User: The target is an SCP domain-containing protein from Aspergillus.

Target sequence: MGRDTIPDDLRNHSASSLEWDASLEASAQTLAARCVYQHDTTINGGGYGQNIGYGVSSEKIGEMITNLMYNNEMGYFEALYGEANPSMDNFDAWGHFSQIVWKGTTHVGCATVTCNSLGNVDSSVAVPFTVCNYSPAGNYAGEYADNVLRPLGQAMYVVS

Starting minibinder sequence: MRVDIYQDDDGVVWVDIFDYDDDGDDDPLMDTNFQLRPPPDTDVTLRLSDDVSVRIQYKDGIWYVYYIDDDDESLLDALKDPGDSFRITLR

Folding the sequences together gives this model.
Amino acid sequence: MGRDTIPDDLRNHSASSLEWDASLEASAQTLAARCVYQHDTTINGGGYGQNIGYGVSSEKIGEMITNLMYNNEMGYFEALYGEANPSMDNFDAWGHFSQIVWKGTTHVGCATVTCNSLGNVDSSVAVPFTVCNYSPAGNYAGEYADNVLRPLGQAMYVVS
Amino acid sequence: MRVDIYQDDDGVVWVDIFDYDDDGDDDPLMDTNFQLRPPPDTDVTLRLSDDVSVRIQYKDGIWYVYYIDDDDESLLDALKDPGDSFRITLR
């Protein structure tokens, strides 16, 4: 399980690193175990940001976060750096990235459950459902300029 | 696509976005959320499709949710109290 899920290198947008949080992980497990594909940021008192996904096995969560959420999305935010209130027209293309690199976010916890049937998903086969919780929550409107900073000169990271 | 919008006890609006419709056995589907703090001038428009957007505006202590279809904007709901919630479903 996921203590190595978030490579330290992804924090190359700020001085802060993400630390694994067992409480965020436990809340992620609780949601994932429901096997209904939807957000719930109220478990265990709430107040955390959340990325969810399905179709990636638990041993590949680091690849999901690094490649699918970070590397693939970073380019969509290129024109938005420095804007406190960027256009949300393409939020679905960069919103996972912005949460991962959010300067104010210090902790993360993830869990994956393989669901025989995943509610809200039209699938005839078992599907892994992944939940990652981030605290303090990122993606606050009006706060992007201060929290999503340009990379500090490091190369793009790929987990293989 | 489904968007869940709810107000917590601190007056923060949480916008949980997910798209569960997929063409079948393609790449993993991923979703995230964002949050709106009340004051001073929160007014955010989220694009849901080529023709449809949602606007969420804080005004005079109340969160207003507007549905925009092409250029036609109409009030969909007002979130007055903690615990108030709203759901938008697109096919």

Expert: Every structure and every verdict on binding here is computed rather than measured.

User: In the first trial, do the binder replacements tryptophan 14 to valine and methionine 30 to lysine push affinity up or down?

Expert: Neither way, by the prediction, so the starting design remains the current lead. Trp14 lies against the target's Thr41, Gly47, Tyr48 and Ala137, while the smaller valine only grazes Thr41. Lys30 keeps methionine's packing on the target's Leu68, Met69 and His96, loses Met64 and adds a salt bridge to Glu73. These changes may cancel, or may each matter little.

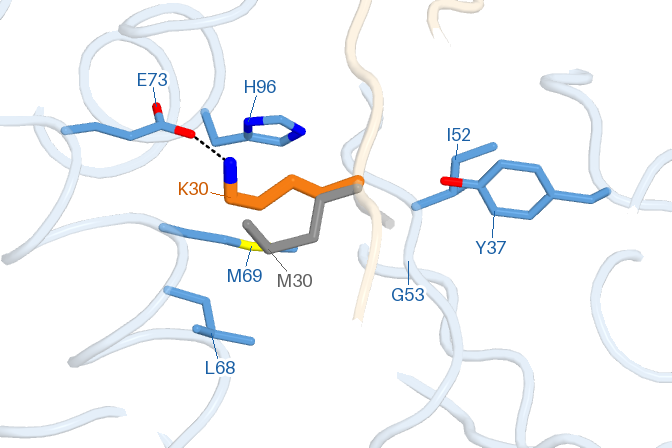
Methionine 30 to lysine, with the old side chain gray, the new one orange, and target residues including Leu68, Met69, Glu73 and His96 blue. Dashes in these pictures mark polar contacts in a single prediction; a bond that most other predictions lack is treated as absent in the text.

User: What happens to affinity with glutamine 35 to arginine and leucine 46 to phenylalanine?

Expert: Predicted affinity rises, and this becomes the current lead. Arg35 preserves the backbone hydrogen bonds to the target's Asn139 and Ala141 and the packing on Tyr140, while also reaching Ala137 and bonding to the Gly138 backbone. Phe46 touches the target's Met88 less than leucine does, and the binder's Arg47 gains a salt bridge to the target's Asp89. Arginine's reach may help, but this trial cannot separate the replacements.

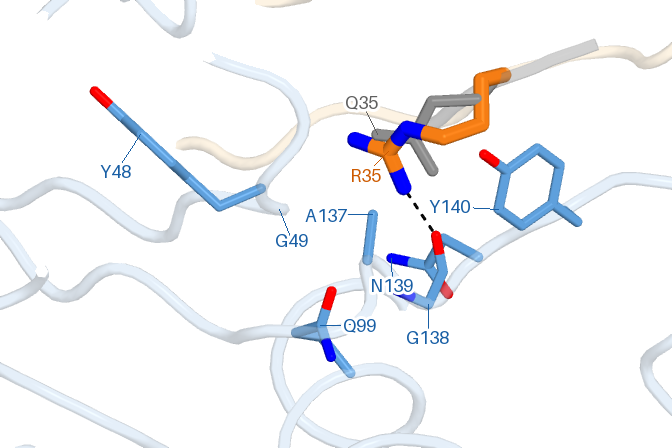
Glutamine 35 to arginine, beside the target's Ala137, Gly138, Asn139 and Tyr140.

User: Is binding gained or reduced with aspartate 16 to leucine, asparagine 33 to valine and phenylalanine 34 to tyrosine?

Expert: Sharply reduced in the prediction, with no reliable placement of the binder. In the current lead, Asp16 and Asn33 touch the target's His39, Asn33 bonds to the Gln50 backbone, and Phe34 nestles against Met88, Phe91 and Asn139. Valine has no side-chain hydrogen bonds, and tyrosine brings a hydroxyl to a largely greasy patch, but any of the replacements could be responsible.

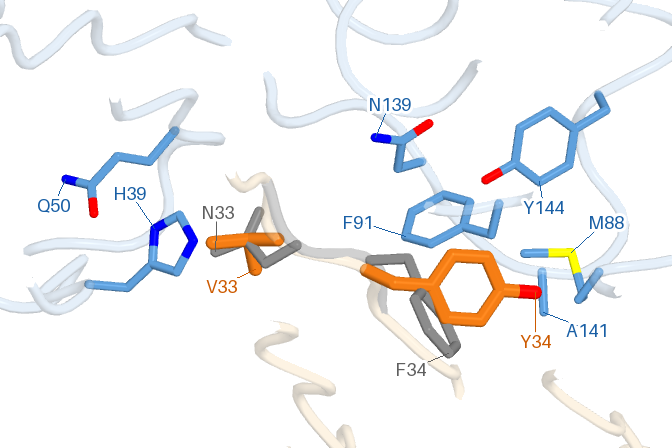
Phenylalanine 34 to tyrosine and asparagine 33 to valine, near the target's His39, Gln50, Met88 and Phe91.

User: Would aspartate 31 to tyrosine with arginine 37 to tryptophan bind better or worse than the current lead?

Expert: Far worse, the model predicts, and it settles on no trustworthy pose. Asp31, on the binder's third strand, hydrogen-bonds to the target's Tyr37 and pairs backbones with Ile52, where a large ring may not fit. Tryptophan also cannot make the salt bridge that the binder's Arg37 forms with the target's Glu143.

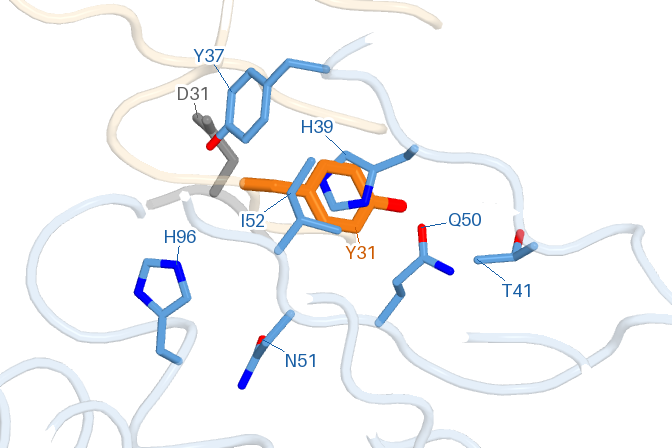
Aspartate 31 to tyrosine, laid onto the earlier design's pose near the target's Tyr37, Ile52 and His96.

User: Tyrosine 6 to arginine, aspartate 26 to proline and asparagine 33 to glutamine: good idea or bad for binding?

Expert: Good, as modelled affinity rises, and all three enter the current lead. Arg6 hydrogen-bonds to the target's Thr41, as tyrosine does. Gln33 keeps the bonds to the target's Gln50 and Asn139 but no longer packs on His39. Loop position 26 has no lasting target contact either way. Proline might stiffen that loop, but the contacts do not explain the gain.

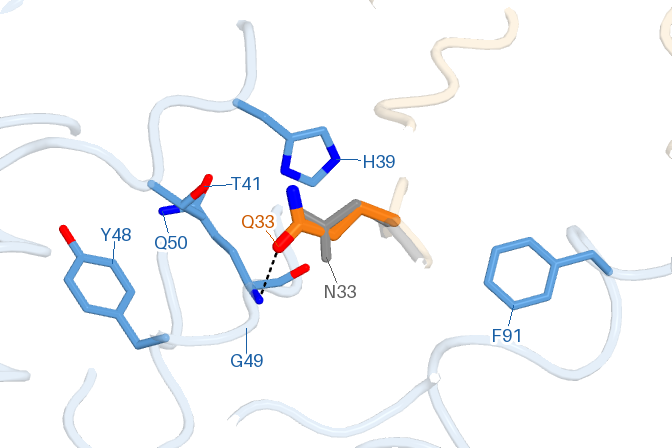
Asparagine 33 to glutamine, near the target's His39, Thr41 and Gln50.

User: Do arginine 35 to serine and phenylalanine 46 to arginine move affinity up or down?

Expert: Far down, by the prediction. Ser35 retains the backbone pairing and the contact with the target's Tyr140, but loses Ala137 and Gly138. Arg46 still packs on the target's Met88 and bonds to its backbone, though it brings charge to a greasy spot. Among other shifts, the binder's Ile17 leaves the target's Phe91. Either replacement could drive the loss.

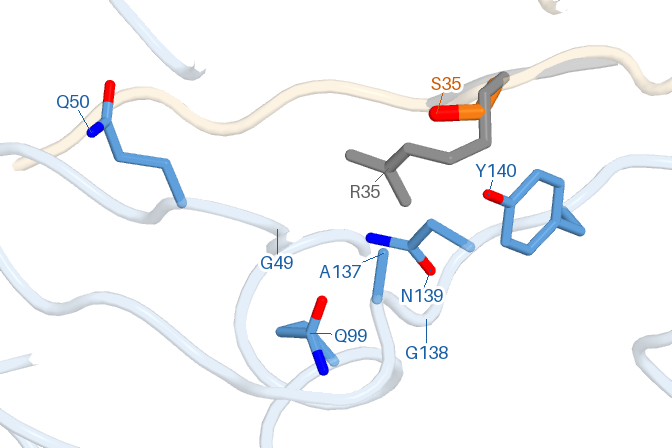
Arginine 35 to serine, beside the target's Ala137, Gly138, Asn139 and Tyr140.

User: How does affinity respond to arginine 6 to histidine, tyrosine 20 to histidine and arginine 37 to methionine?

Expert: Predicted affinity falls steeply, and the pose becomes uncertain. In the current lead, Arg6 bonds to the target's Thr41, Tyr20 rests on Asn120, and Arg37 lies on Tyr140 while pairing with Glu143. Uncharged methionine cannot keep that salt bridge. This echoes the tryptophan variant at 37, suggesting the charge matters, though other replacements accompany both.

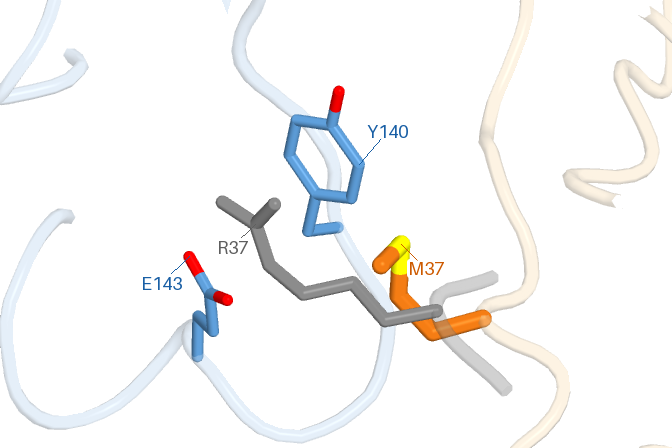
Arginine 37 to methionine, next to the target's Tyr140 and Glu143.

User: Does arginine 35 to glutamine, on its own, gain or lose binding?

Expert: It loses binding in the model. Glutamine keeps the hydrogen bonds to the target's Gly138, Asn139 and Ala141 and the packing on Tyr140, but misses Ala137. Farther off, the binder's Leu29 loses the target's Tyr54, and Met30 loses Leu68. This reversal isolates a benefit from arginine, perhaps because its longer side chain covers more of the target loop.

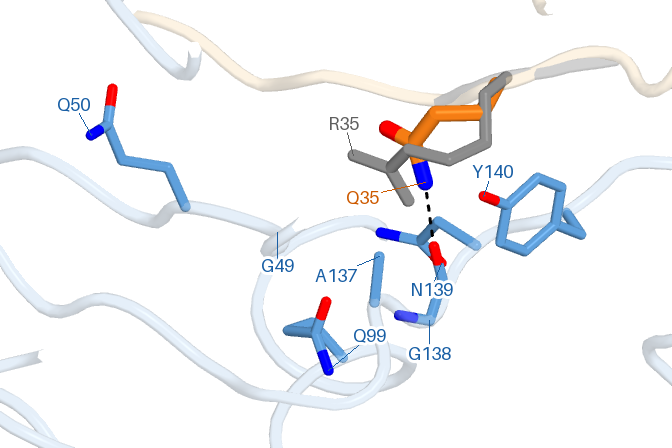
Arginine 35 to glutamine, alongside the target's Ala137, Gly138 and Tyr140.

User: Would aspartate 31 to serine with threonine 32 to histidine fare better or worse than the current lead?

Expert: Better, according to the prediction, so both are carried forward. Ser31 gives up backbone pairing with the target's Ile52 but keeps a hydrogen bond to Tyr37 and adds one to His39. His32 trades threonine's bonds to the target's His39, Gln50 and Asn51 for one to the Asp92 backbone, while staying against Phe91 and His96. The binder's Pro28 takes over from Leu29 in pairing with the target's Tyr54. This stretch seems to reseat itself, and neither replacement can be credited alone.

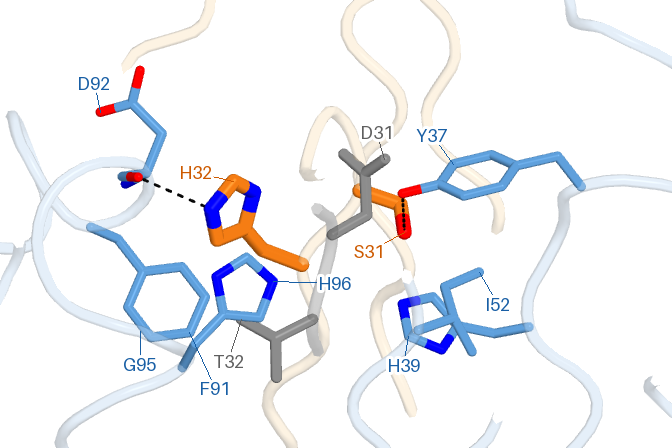
Threonine 32 to histidine and aspartate 31 to serine, among the target's Tyr37, His39, Phe91, Asp92 and His96.

User: Is proline 28 to tyrosine a good or bad idea for binding?

Expert: Bad, as computed binding drops. Pro28 packs on the target's Tyr54 and makes backbone hydrogen bonds with both it and Tyr37. Tyrosine loses those bonds and merely brushes Tyr54. Proline's rigid ring probably holds the binder loop in a shape that suits these contacts.

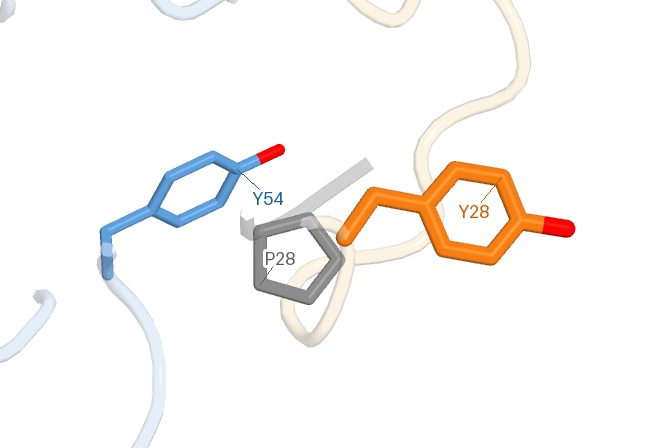
Proline 28 to tyrosine, beside the target's Tyr54.

User: Which way does phenylalanine 18 to lysine push affinity?

Expert: Down, in the prediction. Phe18, on the binder's second strand, packs against the target's Gln38 and His39. Lysine lies against Tyr37 and Asn120 instead, and the binder's Met30 loses its packing on the target's Tyr37. A flat, nonpolar ring seems to suit this surface better than a flexible, charged chain.

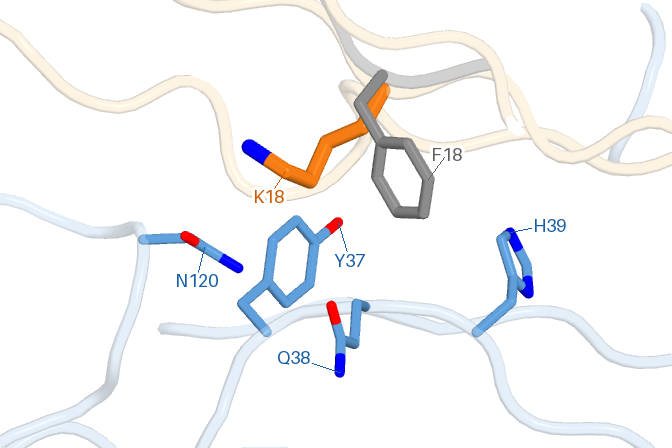
Phenylalanine 18 to lysine, near the target's Tyr37, Gln38, His39 and Asn120.

User: What happens to affinity with arginine 6 to alanine and proline 28 to alanine?

Expert: It is predicted to fall a long way. Ala6 cannot make arginine's hydrogen bond to the target's Thr41, and the binder's Gln33 loses its bond there too. Ala28, like tyrosine, loses the backbone bonds and hardly meets the target's Tyr54. That points to proline's shape more than its size, though position 6 may share the blame.

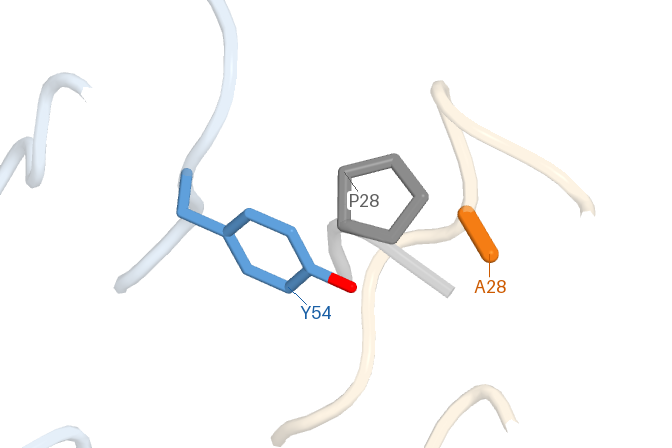
Proline 28 to alanine, next to the target's Tyr54.

User: Is binding gained or reduced with tryptophan 14 to valine alone?

Expert: Neither: predicted binding is about level, and the current lead stays. Valine again gives up the target's Gly47 and Tyr48 and only skims Thr41. Other contacts shuffle, with the binder's Val12 reaching the target's Tyr140 and Arg35 switching its hydrogen bond from Gly138 to Tyr48. The large ring appears dispensable despite the surface it covers.

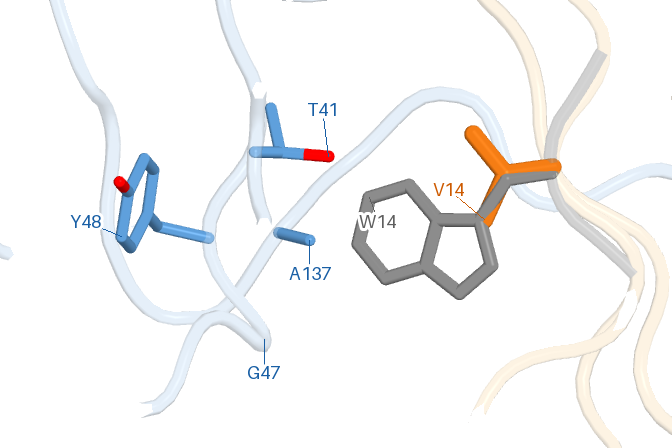
Tryptophan 14 to valine, near the target's Thr41, Gly47 and Tyr48.

User: Would the arginine 47 to lysine variant bind better or worse than the current lead?

Expert: Better in the model, and it becomes the current lead. Lys47, on the binder's fourth strand, keeps the positive charge and the packing on the target's Asp89, and adds a backbone hydrogen bond with Met88. The binder's Ile17 regains the target's Phe91, and Phe34 reaches Trp94 and Gly95, though Ser31 stops packing on Tyr37. The slimmer tip may let the binder settle closer.

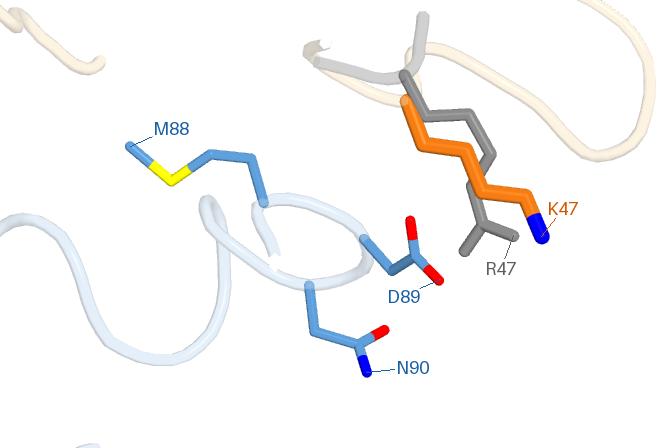
Arginine 47 to lysine, beside the target's Met88 and Asp89.

User: Phenylalanine 34 to methionine and threonine 42 to glutamine: good or bad for binding?

Expert: Bad, with a drop in expected binding. Met34 keeps the target's Met88 and Phe91 but trades Trp94, Gly95 and Asn139 for Ala141. The binder's Phe46 and Leu48 also lose the target's Phe91. Gln42 touches the target's Asn85, where threonine has no stable contact. A loosened hydrophobic cluster is a plausible cause, though the replacements are not separated.

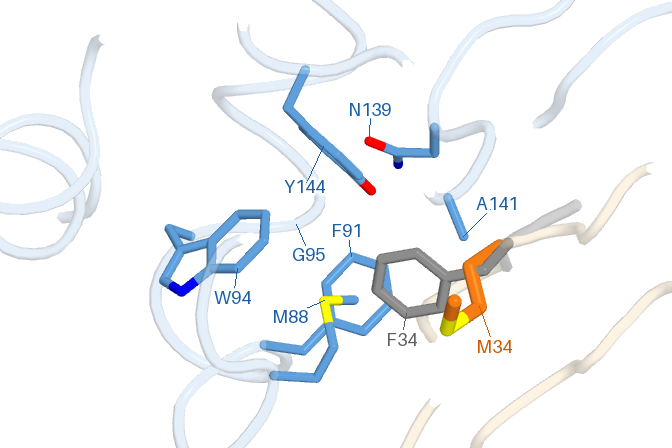
Phenylalanine 34 to methionine, among the target's Met88, Phe91, Trp94 and Gly95.

User: Do aspartate 19 to histidine and aspartate 25 to asparagine send affinity up or down?

Expert: Down, the prediction says. Neither loop aspartate holds a target contact, whereas His19 hydrogen-bonds to the target's Asp92 and Asn25 to the Asp122 backbone. Meanwhile, the binder's Arg2 loses the target's Gln38, Leu29 loses Met69, and Phe18 shifts from Asn120 to Gln38 and His39. The new bonds may come at the expense of the fit elsewhere, but the cause is unclear.

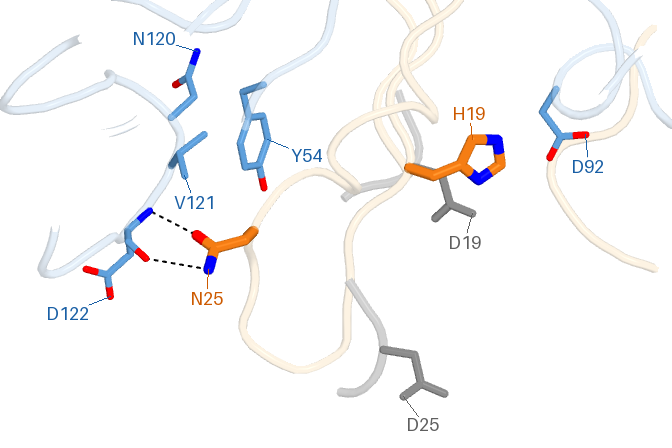
Aspartate 25 to asparagine and aspartate 19 to histidine, with the old binder laid onto the new pose near the target's Asp92 and Asp122.

User: Which design is best overall, and what does this target want from a binder?

Expert: The best is the lead that gains Lys47, which also carries Arg6, Pro26, Ser31, His32, Gln33, Arg35 and Phe46. It is predicted to bind far better than the starting design, with a confidently modelled interface.

Its sequence is: MRVDIRQDDDGVVWVDIFDYDDDGDPDPLMSHQFRLRPPPDTDVTFKLSDDVSVRIQYKDGIWYVYYIDDDDESLLDALKDPGDSFRITLR

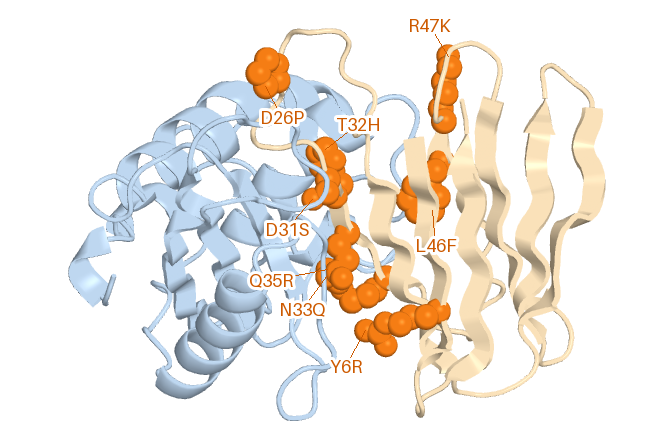
The whole final complex, with the target pale blue, the binder pale orange and the side chains that differ from the start as orange spheres.

The predictions favor an interface built around the binder's third strand: a small polar Ser31 by the target's His39, His32 against Phe91 and His96, a hydrogen-bonding Gln33 by Thr41, and a long Arg35 along the loop from Ala137 to Ala141. They also favor nonpolar binder side chains at 17, 34, 46 and 48 around the target's Phe91.

Single replacements give the firmest support, favoring proline at binder position 28, phenylalanine at 18, arginine at 35 and lysine at 47, while 14 tolerates valine. Combined replacements suggest, less surely, keeping the binder's Phe34, its Arg37 opposite the target's Glu143, and a hydrogen-bonding side chain at 6 for Thr41.

The predictions argue against replacing Pro28, shortening Arg35 or putting lysine at 18, and more tentatively against bulk at 31, charge at 46 and new loop contacts that displace existing ones.